# Interface mutations in a minibinder against the let-653 Apple domain

The binder covered an exposed β-strand, a short neighbouring helix and nearby loops on the Apple domain of Caenorhabditis elegans let-653. Every structure and binding outcome described here was computed, and none was measured.

Target sequence: CSGEYAFTYLSDRYMDQKSVIKWTTKANLEECLSDCLDEKSFECRSISFNRTDGGCHMSKDSQISRPEAIRLNNNPNYRIDYYENNC

Starting minibinder, 93 residues: GKYGFKIDKKERKIYLILEEGGEEIVLLELNLKKKGIEMISKNEEFMESPKAKELAENIFAPPKNKKEFVKKLIKFVKSKEEAEKVADEIFNN

The predicted pose of the binder on its target:
Amino acid sequence: CSGEYAFTYLSDRYMDQKSVIKWTTKANLEECLSDCLDEKSFECRSISFNRTDGGCHMSKDSQISRPEAIRLNNNPNYRIDYYENNC
Amino acid sequence: GKYGFKIDKKERKIYLILEEGGEEIVLLELNLKKKGIEMISKNEEFMESPKAKELAENIFAPPKNKKEFVKKLIKFVKSKEEAEKVADEIFNN
């Protein structure tokens, strides 16, 4: 990528726990995306960010590698969205 | 198997260990940061279990007070000593 990050956004989706490698808490979406881009222990291809509590779930998978792990959020107490790295 | 924790105070890391048949299997690495806890999978099979979700989203997503954290962790590790050891590391730094 040429210095701008391209993320595909899916509203009310998240990566199932079987595909999540790293869990942490971030103050906002931008910090979660930045952490994924800076991750060195695995190739971070996607994140699921919970806007309610700052939950930042990072995965090595995407719609291409593990499409069945992407789930529709039907819990109204979760405000979670899915972002995947196109770079 | 029996769950336990190993603490690396110098590196600010806690490891969840499963003792099974005389062997120690590292399940998770917990990195203690100033603004929270990072939980990293070291065992994919364990991460598929509901126990991993409970740790990530209910126990270590970030604990707000020591008393409630110890209550939750005792139920998981079935050891007050282990739970208090981990809580002391998290809340005393």
């Amino acid at each position: 990528c040429s210095g701008e990050y391209a993320f595909t956004y899916l509203s009310d989706r998240y990566m199932d726990q079987k595909s999540v490698i790293k869990w942490t808490t971030k103050a906002n979406l931008e910090e979660c995306l930045s952490d994924c881009l800076d991750e060195k222990s695995f190739e971070c291809r996607s994140i699921s960010f919970n806007r309610t509590d700052g939950g930042c779930h990072m995965s090595k998978d995407s719609q291409i590698s593990r499409p069945e792990a992407i789930r529709l959020n039907n819990n109204p107490n979760y405000r979670i969205d899915y972002y995947e790295n196109n770079c | 198997g029996k769950y336990g924790f190993k603490i690396d105070k110098k590196e600010r890391k806690i490891y969840l260990i499963l003792e099974e048949g005389g062997e120690e299997i590292v399940l998770l690495e917990l990195n203690l940061k100033k603004k929270g806890i990072e939980m990293i999978s070291k065992n994919e099979e364990f991460m598929e279990s509901p126990k991993a979700k409970e740790l990530a989203e209910n126990i270590f997503a970030p604990p707000k007070n020591k008393k409630e954290f110890v209550k939750k962790l005792i139920k998981f590790v079935k050891s007050k000593e282990e739970a208090e050891k981990v809580a002391d590391e998290i809340f005393n730094n």

Initially, the binder's fourth strand paired with the target strand through backbone hydrogen bonds from M39 to target W23 and from S41 to target I21. The binder's first two helices and loops supplied further contacts. Each step mutated the best variant so far, called the working design, and was compared with it.

## Step 1: S49H

The loop mutation S49H was predicted to impair binding. Serine had made a backbone hydrogen bond to target Q17. With histidine the binder could not be placed reliably, perhaps because the loop accommodated a ring poorly.

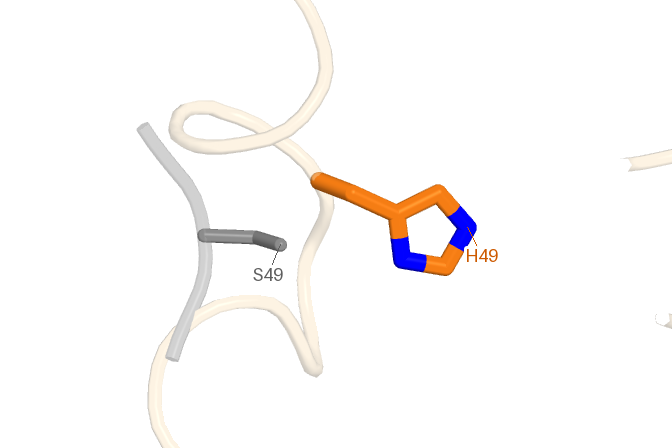
S49H, with the old binder laid onto the new pose; old side chains are gray, new ones orange and target residues blue, though none is close enough to appear here. Throughout, dashed lines are the polar contacts of just the one model drawn; only those that persist from model to model count as bonds in the text.

## Step 2: E38V

E38V, in the fourth strand, reduced predicted binding. Glutamate had lain against target K22 and formed a salt bridge with it, despite the nearby negative charge of target D35. The mutant complex was uncertain, but valine's inability to pair with lysine offered a likely explanation.

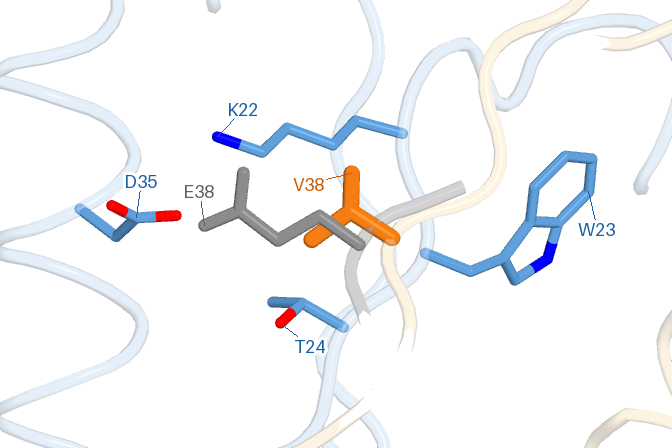
E38V with target K22, W23, T24 and D35.

## Step 3: M39E

At the next strand position, M39E was predicted to be deleterious. Methionine's backbone had bonded to that of target W23, and no dependable pose emerged with glutamate. A charge may have been unwelcome beside the largely nonpolar tryptophan.

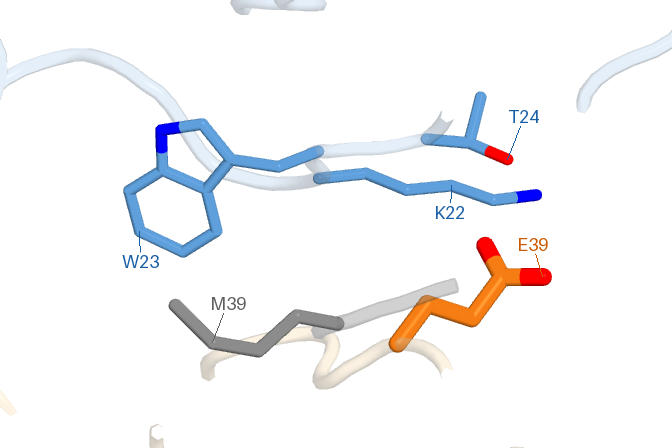
M39E with target K22, W23 and T24.

## Step 4: E48K

The variant carrying E48K in the first helix was predicted to bind worse. Glutamate had rested against target K18, so reversing its charge plausibly introduced repulsion, although the new model was too uncertain to show this.

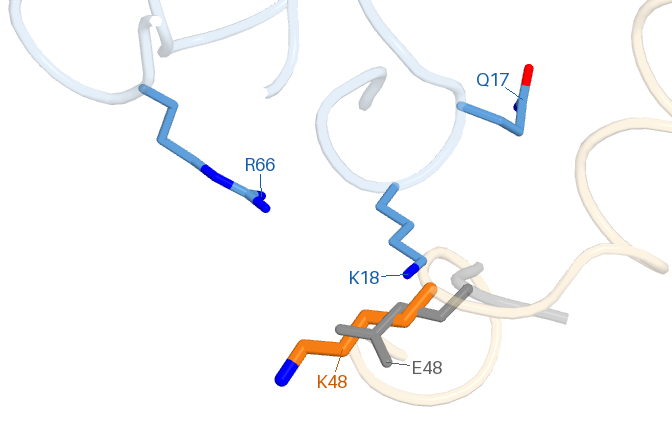
E48K with target Q17, K18 and R66.

## Step 5: M39W

M39W was predicted to impair binding. Tryptophan could in principle retain the backbone bond to target W23, yet the complex was poorly defined. Its bulk may have disturbed the strand pairing.

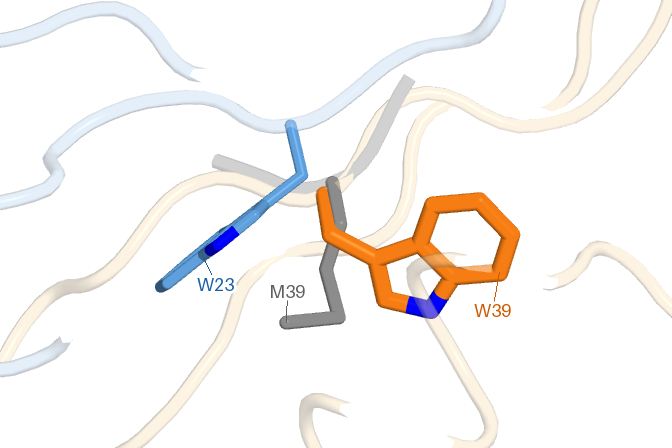
M39W with target W23.

## Step 6: S49Y

Predicted binding was reduced by S49Y. No trustworthy arrangement replaced the one in which serine bonded to target Q17. Together with the histidine result, this suggested that large rings did not suit the loop.

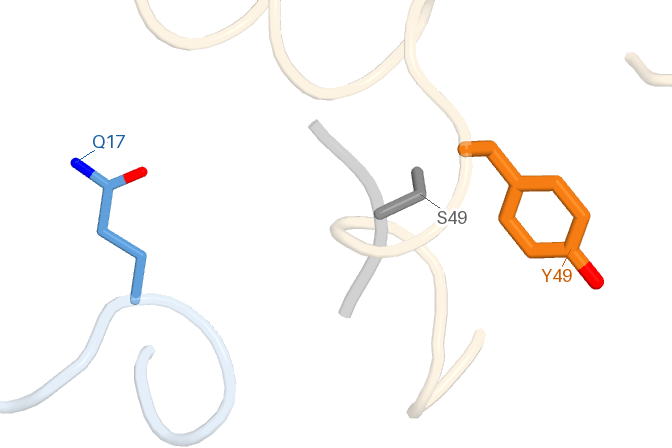
S49Y with target Q17.

## Step 7: M39I and K53R

Combining M39I in the strand with K53R in the second helix reduced predicted binding. M39 had paired with target W23, while K53 had only grazed target Q17 and Y78. The new contacts could not be established, and this step alone did not separate the two effects.

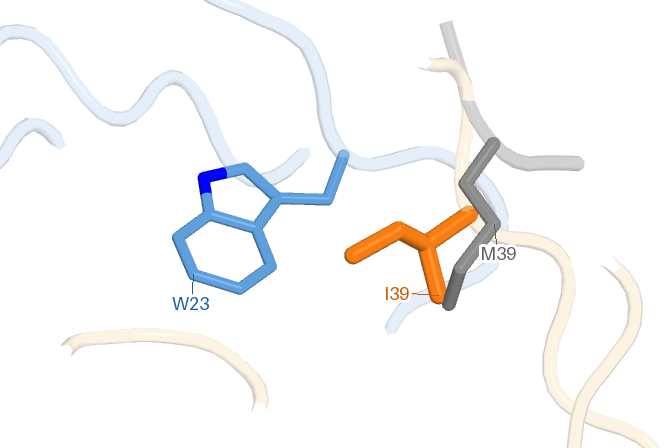
M39I with target W23.

## Step 8: P62K and E81K

Together, P62K in a loop and E81K in the fourth helix were predicted to be roughly neutral. Proline had leaned on target T25, whereas E81 had no consistent partner on the target. The mutant's placement was too doubtful to explain the result, and the starting sequence remained the working design.

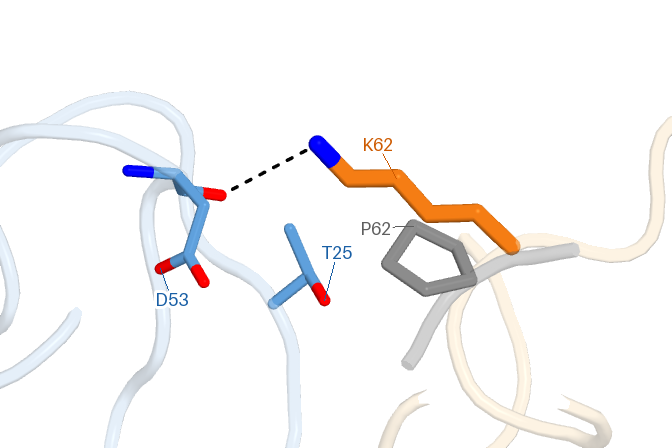
P62K with target T25 and D53.

## Step 9: S41A

S41A, in the fourth strand, slightly improved predicted binding. Alanine kept the backbone hydrogen bond to target I21 and also packed against that residue, suggesting that a methyl group suited the isoleucine better than a polar side chain did. Elsewhere, binder E48 gained a salt bridge with target R66, and target Q17 gained packing from binder M47 but lost its bond to binder S49. S41A was carried forward.

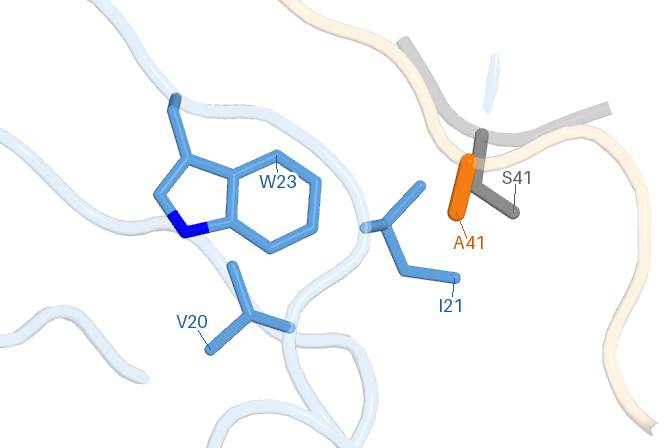
S41A with target V20, I21 and W23.

## Step 10: K53R and A56V

With K53R and A56V in the second helix, the binder was predicted to bind far better. Both original residues had been lying against target Q17. Arginine kept that contact and added a salt bridge to target D16, although it also approached the positive target R71. Valine instead packed against target W23, offering the ring more nonpolar surface than alanine could.

Binder E38 also gained a hydrogen bond to target T24, and binder M47 exchanged its packing on target Q17 for a backbone hydrogen bond. Neither mutation was tested alone, so the gain belonged to the pair, and both entered the working design.

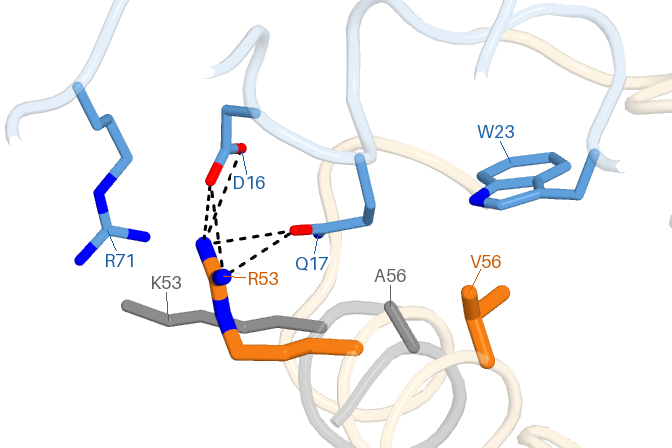
K53R and A56V with target D16, Q17, W23 and R71.

## Step 11: M47V

M47V, in the first helix, was predicted to be deleterious. Like methionine, valine made a backbone hydrogen bond to target Q17 and touched target W23, so its own contacts did not explain the decline. Changes elsewhere may have contributed: binder E44 lost a salt bridge with target K60, and binder K35 and E38 approached like charges at target K26 and D35, respectively. Binder K35 did gain a hydrogen bond to the backbone of target T25. Methionine was retained.

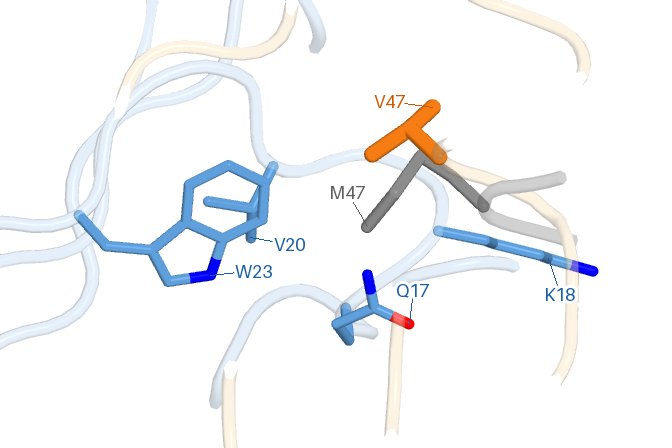
M47V with target Q17, K18, V20 and W23.

## Step 12: M39Y and E48W

M39Y with E48W greatly reduced predicted binding. In the working design, M39 both paired with and packed against target W23, while E48 formed the salt bridge to target R66. The mutant gave no credible pose. Crowding at the strand, loss of the charge pair, or both could have been responsible.

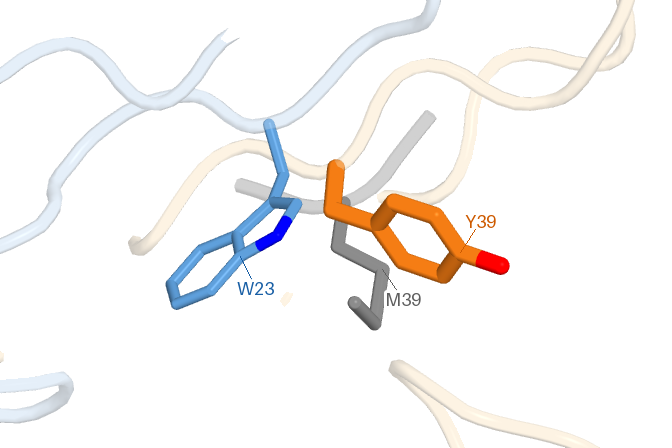
M39Y with target W23.

## Step 13: E38K and K67A

E38K, accompanied by K67A in the third helix, was predicted to impair binding severely. E38 had engaged target K22 through a salt bridge and target T24 through a hydrogen bond, whereas K67 had made no lasting target contact. Repulsion from target K22 seemed the likelier cause, but the mutations were not separated and the new pose was unreliable.

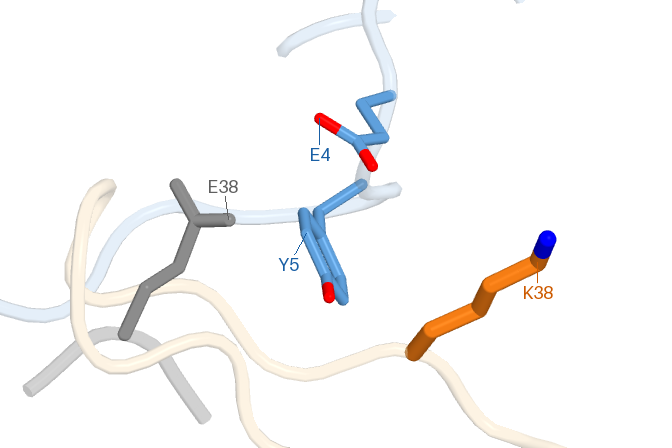
E38K with target E4 and Y5, the old binder laid onto the new pose.

## Step 14: E38Y and I40V

The double strand mutant E38Y and I40V was predicted to bind far worse. Tyrosine removed the charge that had paired with target K22, while valine shortened a side chain that had only brushed target I21 and K22. The binder's position was unresolved. The result fitted a need for glutamate at position 38, without excluding an effect of I40V.

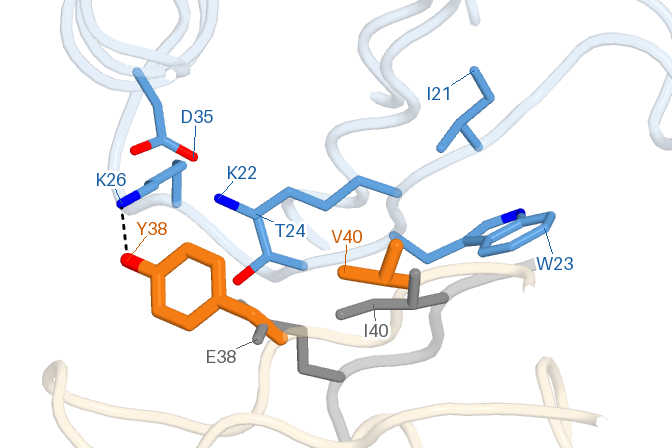
E38Y and I40V with target I21, K22, W23, T24, K26 and D35.

## Step 15: P62K

On its own, P62K was predicted to be slightly beneficial. Proline no longer had a steady target contact, and lysine only skimmed target Y78. Binder E57 gained packing against target Q17, while binder E44 lost its salt bridge with target K60. These shifts gave no clear reason for the gain. P62K joined the working design.

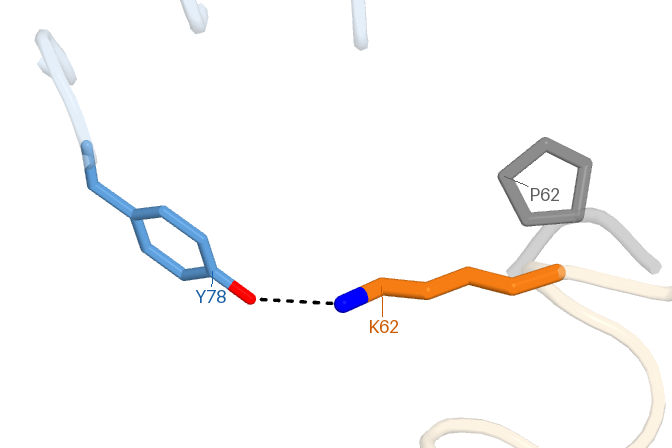
P62K with target Y78.

## Step 16: M39I

M39I alone reduced predicted binding. Isoleucine preserved both the backbone bond and the packing with target W23. However, binder E38 lost its hydrogen bond to target T24, and binder K35 approached the like-charged target K26. Target Q17 lost packing from binder E57, while gaining packing from binder M47 and a backbone hydrogen bond with binder R53. The branched side chain may have fitted less readily than flexible methionine, shifting the interface, and it was not kept.

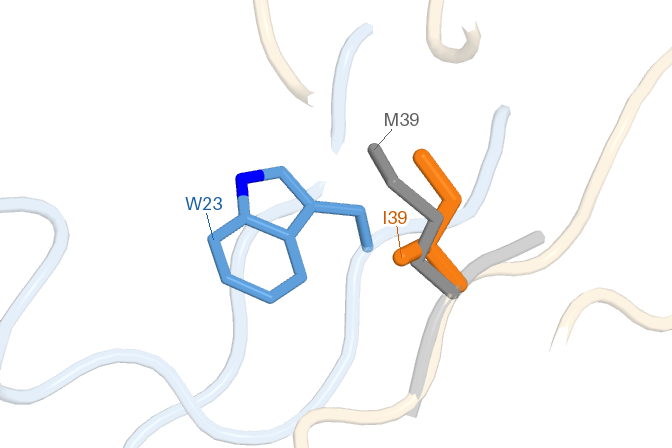
M39I with target W23.

## The design carrying S41A, K53R, A56V and P62K

The best design overall was that of step 15. It was predicted to bind far better than the starting sequence, and its interface was modelled with moderate confidence.

Final sequence: GKYGFKIDKKERKIYLILEEGGEEIVLLELNLKKKGIEMIAKNEEFMESPKARELVENIFAKPKNKKEFVKKLIKFVKSKEEAEKVADEIFNN

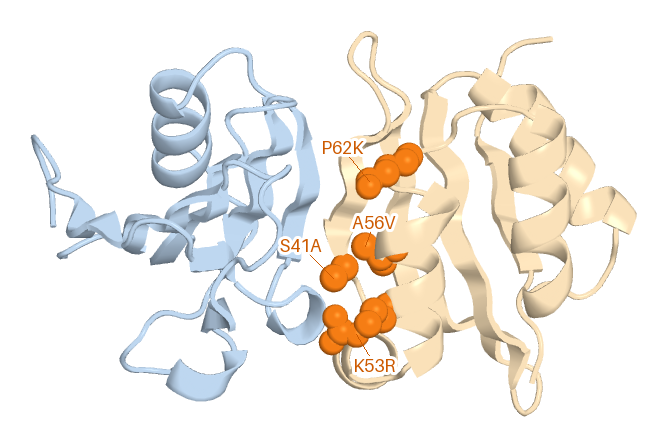
The whole final complex, with the target in pale blue, the binder in pale orange and side chains that differ from the start as orange spheres.

The predictions favoured a binder strand paired with target I21 and W23, with a small nonpolar alanine at binder position 41 and a flexible methionine at 39. Binder M47 and V56 completed the nonpolar packing around target W23. Complementary charges flanked this centre: binder E38 with target K22, binder E48 with target R66, and binder R53 with target D16. R53 and V56 were supported only as a pair, and the peripheral lysine at binder position 62 added little.

The predictions disfavoured charged, aromatic or β-branched replacements at binder position 39, valine at 47 and large rings at 49. They also argued against giving up the negative charge at 38 or 48, since every variant that did so was predicted to bind worse.